Antibody variants against a bacterial CDGSH iron-binding protein

A lysine on a short target helix stands out in this site, with three acidic side chains of the starting antibody gathered around it. The target is a bacterial iron-binding zinc finger CDGSH type domain-containing protein, and the binder is an antibody Fv. All structures and outcomes are computed, by comparing predicted interfaces, rather than measured.

Target: MTGRAPQPATIEACPNGPLLVRGDVELVDGDGRPIEKRRRTVALCRCGSSAIAPFCDGSHKAIGFVTPS

Starting design: VH: QVQLQQSGPRLVRPSQTLSLTCAISGDSEDPVAASTSWIRQSPSRGLEWLGRTFEELDGSNDYAVSVKSRITVNPDTSRNQFTLQLNSVTPEDTALYYCARVELLPNDYELYYWGQGTLVTVSS VL: QSALTQPASVSGSPGQSITISCTGTSSDVGGGRSVSWYQQHPDKAPKVLLYDVSKRPSGVSSRFSGSKSGNTASLTISGLQAEDQADYHCSSWTVSHQLVFGGGTKLTVL

Co-folded model of the target and the binder:
């Protein structure tokens, strides 16, 4: 009998945008406290301007955030 | 498809609190983020954004500077309803009030939804 | 706290192309920032035509296109049709988390 291992979590770096985190992961804040993950895929801010950090609020579009690639 | 249904028009007296509800129903496309805003419209001022709340974090709100001291936007704990409370209203708050929702999708795609509008008159 | 500037009205004949401008500042329209456009028929809620300057939601005709140069965004409607007669609004999120709108443009199809 062979079982199939769960798919690994993935993190996708959107050009000029957030990190998309897919899969079963635990989010913690800077003090190590759990942050509730409310969606199957969450978007994490890279731009530094989100009103709801660490989550994306779309501010990368409002500030013209750019990534190398 | 998501649908937004607003609760009824209001006649509100000056100095009282304007309260509106936006009920969200239907199936979304599994967004990666979502927010709901209140926007009002009057002939003299056009469209004005009042504030928004985010599904990602309880108590997460942005408010328009012009109303920040008087406004509260509250999600229901079920996240199927949002309310607007605007305190100490004056006749200048007379407007057609809309709720609007933006859903962010993975491929930088966005979906937009608007309620039908609620006419609120502030008059003695 | 800047209002975006749009012409009060524009007009065109069926089949023509028209362009509506939306001018702001470096804190809203300028740079790589997002601009949205809305169409509003009488007694109806606004409908999003474009977001992120030029992206069309599903169901929006390719006759609607957008561009931006400096602090001015433009909505172009090609092949003008009678049903395009409506009010048109632009908006932008500012760097300070404010959504600002233009004053609106009434398009008349003659």
């Amino acid at each position: 009998m062979t079982g199939r291992a769960p798919q690994p979590a993935t993190i996708e770096a959107c050009p000029n945008g957030p990190l998309l985190v897919r899969g079963d992961v635990e989010l913690v804040d800077g003090d190590g406290r759990p942050i509730e993950k409310r969606r199957r895929t969450v978007a994490l801010c890279r731009c530094g301007s989100s009103a709801i950090a660490p989550f994306c609020d779309g501010s990368h579009k409002a500030i013209g955030f750019v990534t190398p690639s | 498809q998501v649908q937004l249904q607003q609760s009824g028009p209001r006649l509100v007296r000056p100095s009282q609190t304007l309260s509106l509800t936006c009920a969200i129903s239907g199936d979304s496309e599994d967004p990666v983020a979502a927010s709901t805003s209140w926007i009002r419209q009057s002939p003299s001022r056009g469209l004005e954004w009042l504030g928004r709340t985010f599904e990602e974090l309880d108590g997460s709100n942005d408010y328009a500077v012009s109303v920040k001291s008087r406004i509260t936007v509250n999600p229901d704990t079920s996240r199927n309803q949002f309310t607007l409370q605007l305190n100490s209203v004056t006749p200048e708050d007379t407007a057609l009030y809309y709720c609007a929702r933006v859903e962010l999708l993975p491929n930088d795609y966005e979906l937009y939804y608007w309620g039908q509008g609620t006419l609120v008159t502030v008059s003695s | 706290q800047s209002a975006l500037t749009q012409p009060a009205s524009v007009s065109g004949s069926p089949g023509q192309s028209i362009t509506i401008s939306c001018t702001g500042t470096s804190s809203d329209v300028g740079g790589g920032r997002s601009v949205s456009w809305y169409q509003q028929h009488p007694d109806k809620a606004p409908k999003v035509l474009l977001y992120d300057v030029s992206k069309r939601p599903s169901g929006v005709s390719s006759r609607f296109s957008g561009s931006k140069s400096g602090n001015t965004a433009s909505l172009t409607i090609s092949g003008l049709q009678a049903e395009d007669q409506a009010d048109y609004h632009c908006s932008s999120w500012t760097v300070s988390h404010q959504l600002v709108f233009g004053g609106g443009t009434k398009l008349t199809v003659l």

Numbering is sequential along each chain. Binder residues are labelled heavy or light, and unlabelled residues belong to the target. The lysine, K61, pairs with heavy D108, heavy E110 and light D52. Acids in CDR-H1 and CDR-H2 meet the basic loop R38–R40, heavy F54 rests on I52 and D57, and heavy V32 lies against L20, T41 and A43. Each design is compared with the template, the best design so far.

1. Light H97→S renders the binder neither more nor less potent in the prediction. In CDR-L3, the histidine hydrogen-bonds to the S49 backbone and leans on A51. The smaller serine keeps no lasting contact, so these interactions appear dispensable. The template stays.

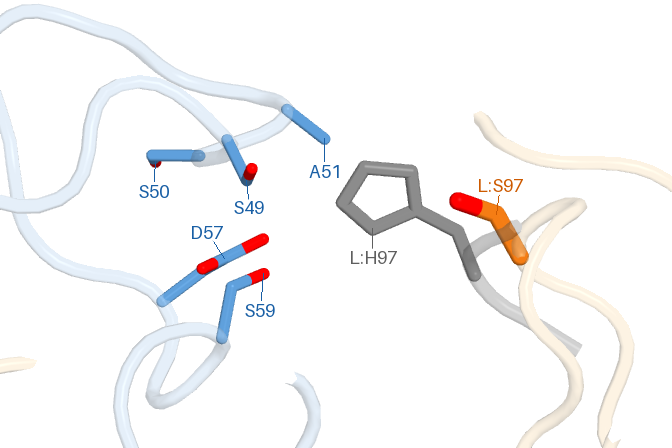
Light H97→S near target S49, S50 and A51, with the old side chain gray, the new one orange and target residues blue. Throughout, dashed lines are the polar contacts of just the one model drawn; the discussion ignores those that don't recur across predictions.

2. Predicted consequence of heavy F54→A + heavy E110→W + light W93→Y + light V95→M: weakened binding. The heavy edits remove the ring against I52 and an acid paired with K61, while the light positions originally just graze the target helix. Either removal could matter, but the variant cannot be placed reliably.

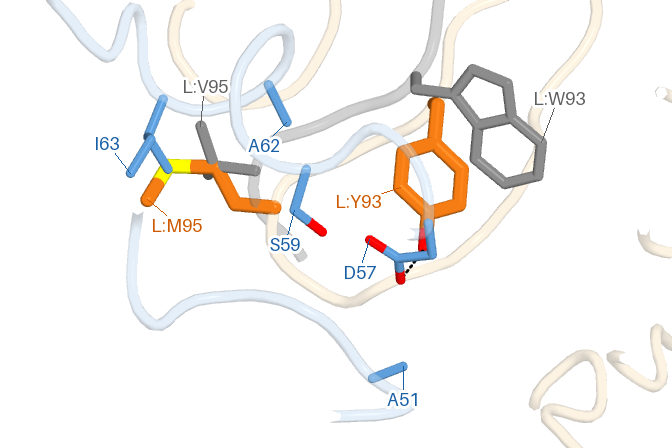
Light W93→Y + light V95→M near target D57, A62 and I63.

3. The computed binding call for heavy P31→E is no change. This CDR-H1 proline only brushes R39 and T41, and glutamate forms no salt bridge despite the arginines nearby. Heavy V32 loses its L20 contact without evident cost. The edit is not kept.

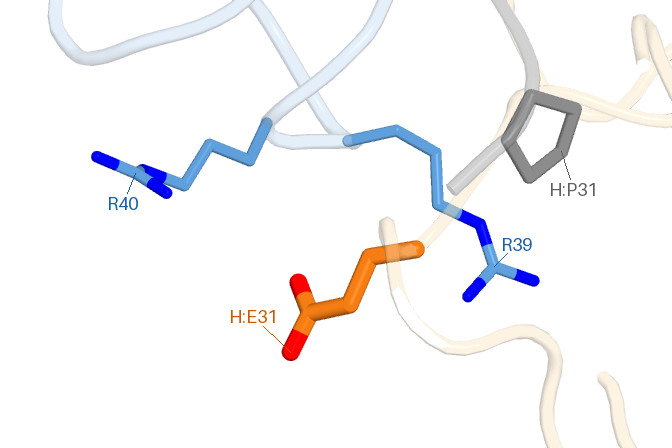
Heavy P31→E beside target R39 and R40, with the old binder overlaid on the new pose.

4. It seems from the model that the heavy E55→A + heavy E56→L variant binds less strongly than the template. Both CDR-H2 glutamates form salt bridges with R39, which neither replacement can do. Lost charge pairing is a plausible cause, though the new arrangement is uncertain.

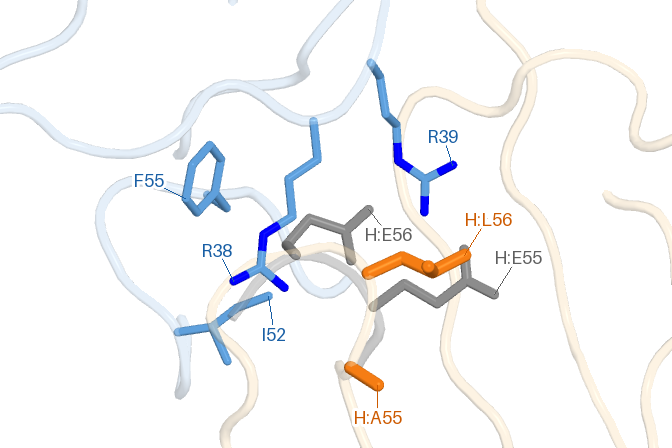
Heavy E55→A + heavy E56→L near target R38, R39, I52 and F55, with the variant overlaid on the earlier pose.

5. Heavy E55→D in the binder: predicted to be on par with the template. Aspartate keeps both the R39 salt bridge and the backbone hydrogen bond to R38, suggesting that either length of acid serves here. The template is unchanged.

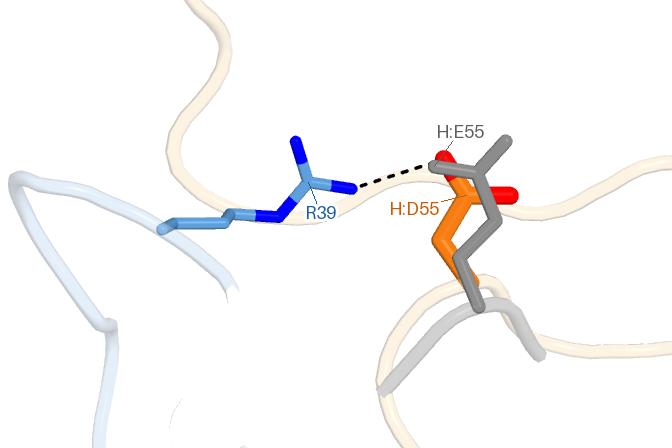
Heavy E55→D beside target R39.

6. Heavy V32→Y + heavy A34→K + heavy F54→I + heavy L104→Y renders the binder far less potent in the prediction. No dependable complex emerges. Tyrosine may crowd the L20 patch, lysine brings positive charge near R39, and isoleucine replaces the ring on I52. Heavy L104 originally only skims C56 and G58.

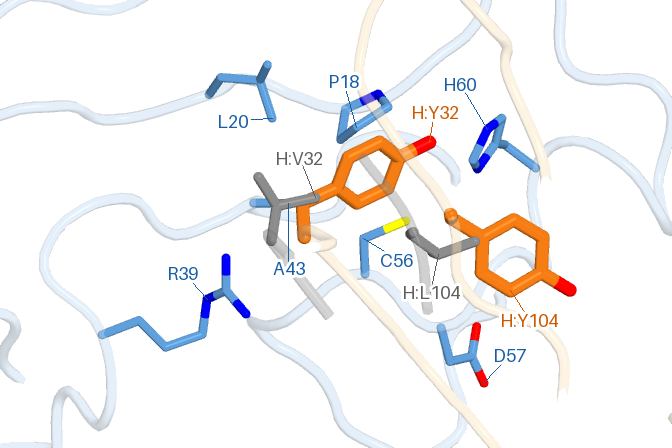
Heavy V32→Y + heavy L104→Y near target L20, A43, C56 and H60.

7. Expected consequence of heavy E56→M: greatly weakened binding. The glutamate pairs with R39 while lying against I52 and F55. Methionine offers similar length and a nonpolar surface but no charge, so this single edit points to the acid as important, although its own contacts are unresolved.

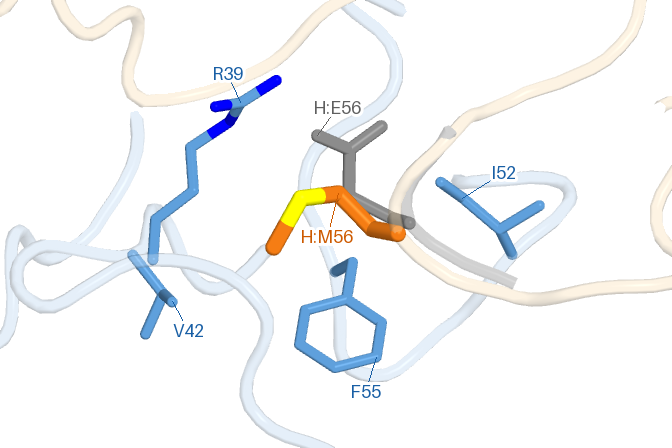
Heavy E56→M among target R39, V42, I52 and F55.

8. The computed binding call for heavy D58→P + light G31→S is a large gain. In CDR-H2, proline trades a salt bridge with R38 for packing against it and may stiffen the loop. In CDR-L1, where glycine makes no lasting contact, serine hydrogen-bonds to the backbones of A62 and G64, and neighbouring light R33 engages N16 and K61. Either edit could be responsible, and both enter the template.

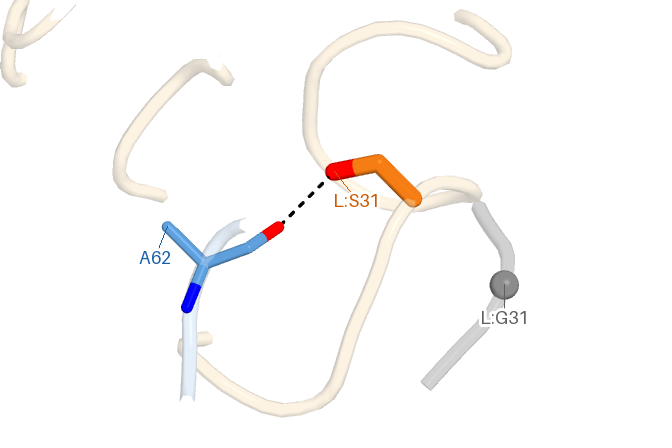
Light G31→S beside target A62, with the old binder overlaid on the new pose.

9. It seems from the model that the heavy F54→W + heavy E55→R + light W93→R + light T94→Y variant binds less strongly than the template. Heavy R55 puts positive charge beside R39, which loses its salt bridges to heavy positions 55 and 56. Light R93 gains a bridge to D57 as heavy R52 loses one, while the two new aromatics leave their positions' contacts unchanged. Repulsion at R39 may outweigh the additions.

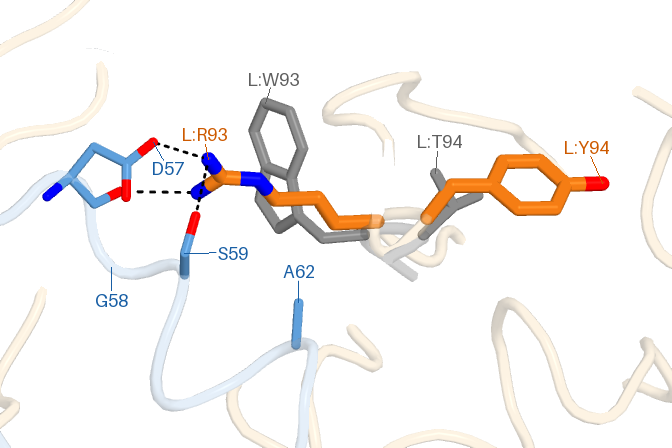
Light W93→R + light T94→Y near target D57, S59 and A62.

10. Heavy V32→W + heavy E110→Q + light R33→N + light D52→P in the binder: predicted to bind far more poorly than the template. K61 loses its salt bridges with heavy E110 and light D52, and light N33 lacks the arginine's bonds to N16 and F65. Tryptophan extends its packing to C56, but this apparently cannot offset the losses around the lysine.

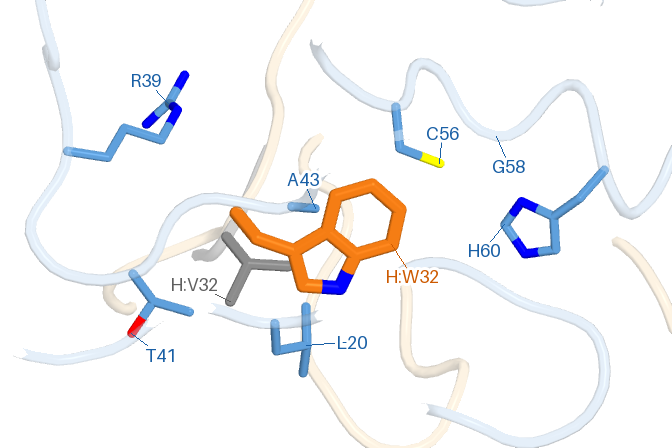
Heavy V32→W near target L20, T41, A43 and C56.

11. Heavy S60→I + light S31→M renders the binder much less potent in the prediction. Isoleucine turns a glancing contact with I52 into packing. Methionine, however, gives up the serine's bonds to A62 and G64, and light R33 lets go of N16 and F65, suggesting a disturbed CDR-L1.

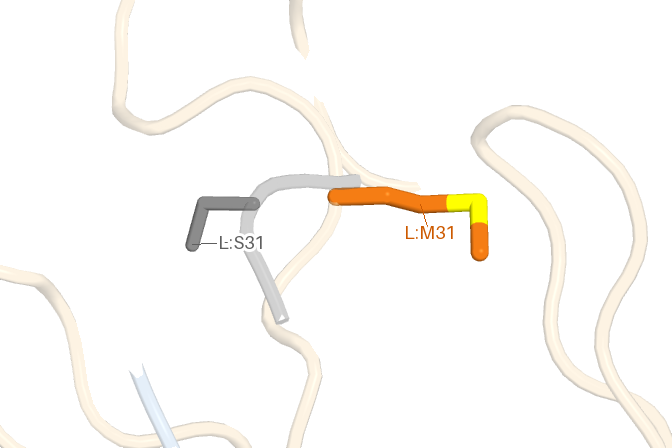
Light S31→M, with the old binder overlaid on the new pose and no target residue near enough to draw.

12. Predicted consequence of heavy P31→A + heavy F54→Y + heavy E56→D + heavy V102→W: strengthened binding. Alanine makes a backbone hydrogen bond to R39, aspartate keeps the R39 salt bridge, and tyrosine adds contact with A51. In CDR-H3, tryptophan reaches D57 and G58, which the small valine does not. Heavy V32 gains a backbone bond with A43, although light S31 loses its bonds. All four edits enter the template, their shares unknown.

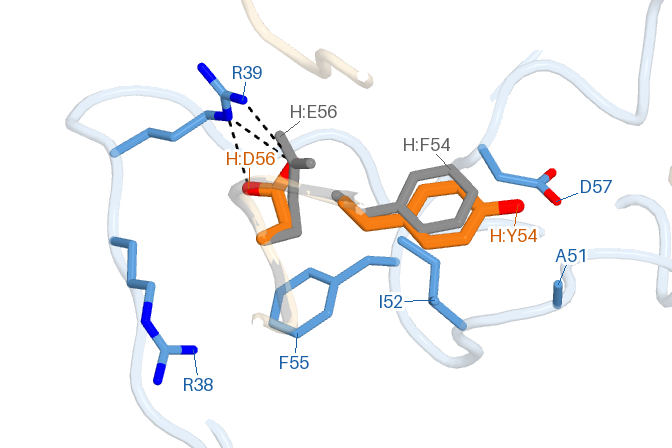
Heavy F54→Y + heavy E56→D near target R39, A51, I52, F55 and D57.

13. The computed binding call for heavy A31→S + heavy V32→Y + heavy R52→N + heavy Y54→M is a large loss. Serine adds a hydrogen bond to R39, but tyrosine forfeits the backbone bond with A43, asparagine drops the D57 salt bridge, and methionine no longer touches A51. Any of these losses could contribute.

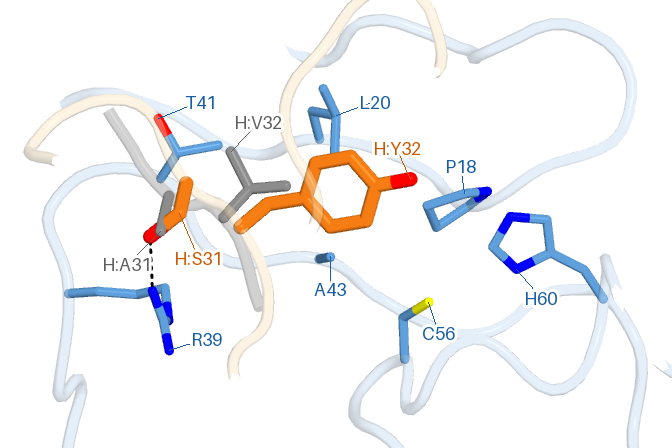
Heavy A31→S + heavy V32→Y near target P18, L20, R39 and A43.

14. It seems from the model that the heavy D56→T + light H97→I variant binds far less strongly than the template. Its placement is unreliable, but threonine removes an acid paired with R39, and isoleucine replaces the histidine at S49 and A51. Designs 1 and 7 make the missing acid the likelier cause.

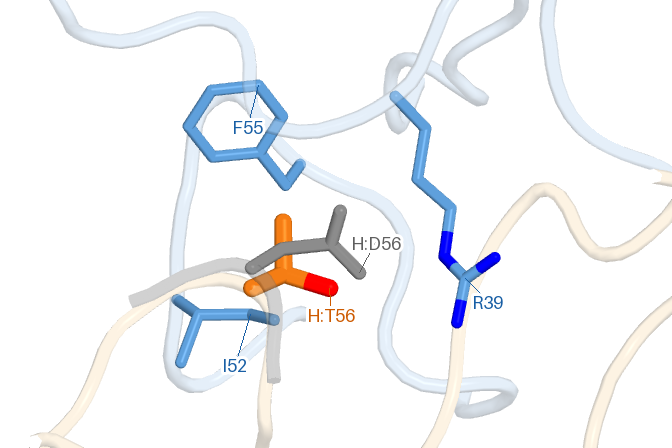
Heavy D56→T beside target R39, I52 and F55.

15. Heavy V32→W + light G32→H in the binder: expected to bind more poorly than the template. Tryptophan reaches C14 and P18 but loses the valine's contact with T41 and backbone bond with A43. Histidine, like glycine, only grazes the target near K61. The salt bridges of heavy R52 and heavy D108 also disappear, perhaps because added bulk shifts the fit.

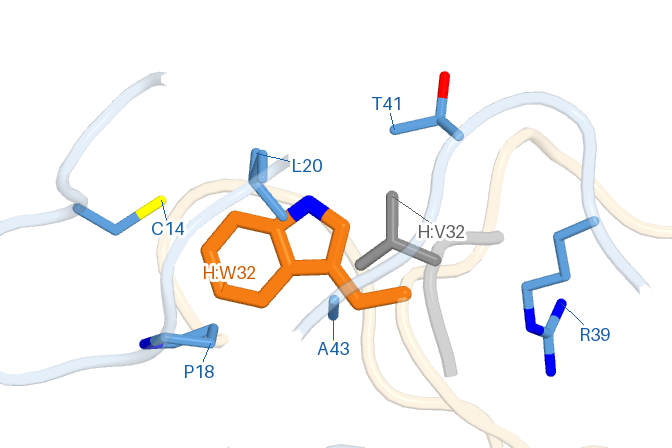
Heavy V32→W near target C14, P18, L20 and A43.

16. Heavy Y54→F renders the binder more potent in the prediction. Without its hydroxyl, the ring leaves A51 but stays on I52 and D57. Heavy A33 now meets C56, and light S31 regains its bond to A62. A nonpolar ring may sit more comfortably here, which suggests that the gain in design 12 arises among its other edits. The edit is kept.

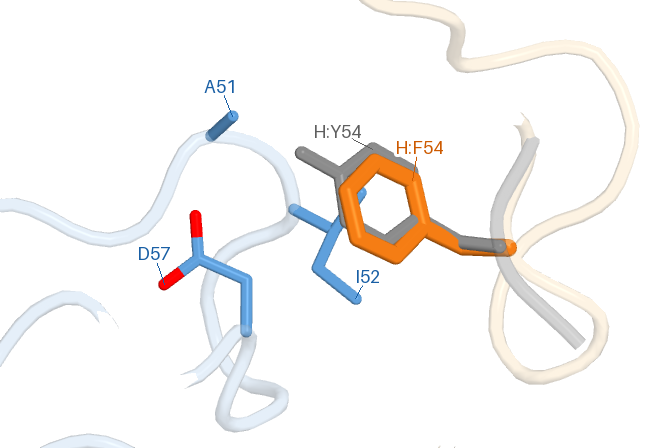
Heavy Y54→F beside target A51, I52 and D57.

Design 16 is the best overall and is predicted to bind far more strongly than the start. It carries heavy P31→A + heavy E56→D + heavy D58→P + heavy V102→W + light G31→S.

Final design: VH: QVQLQQSGPRLVRPSQTLSLTCAISGDSEDAVAASTSWIRQSPSRGLEWLGRTFEDLPGSNDYAVSVKSRITVNPDTSRNQFTLQLNSVTPEDTALYYCARWELLPNDYELYYWGQGTLVTVSS VL: QSALTQPASVSGSPGQSITISCTGTSSDVGSGRSVSWYQQHPDKAPKVLLYDVSKRPSGVSSRFSGSKSGNTASLTISGLQAEDQADYHCSSWTVSHQLVFGGGTKLTVL

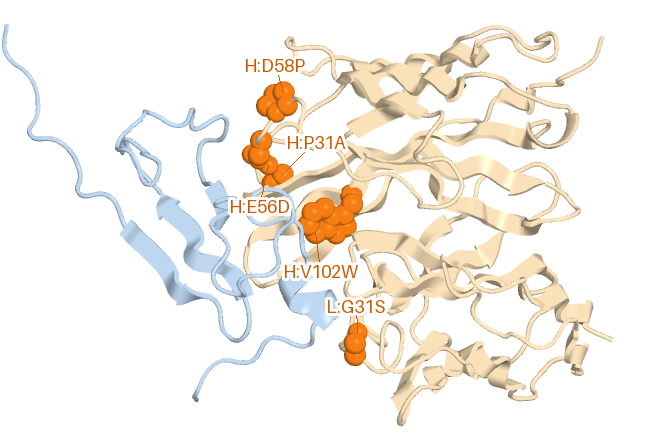
The final complex, with the target pale blue, the binder pale orange and side chains that differ from the start as orange spheres.

The predictions favor acids facing the target's basic residues. The clearest case is heavy 56 at R39, supported by either acid at heavy 55. Around K61, heavy D108, heavy E110 and light D52 appear worth keeping, as does heavy R52 opposite the acidic D57. For packing, the models prefer phenylalanine over tyrosine at heavy 54 and a compact valine at heavy 32. Heavy A31, heavy P58, heavy W102 and light S31 accompany gains, though only in combination, while light 97 tolerates serine.

The predictions disfavor an uncharged residue at heavy 56. On the weaker evidence of combined edits, they also argue against arginine at heavy 55, large aromatics at heavy 32, methionine at light 31 and removing the acids around K61.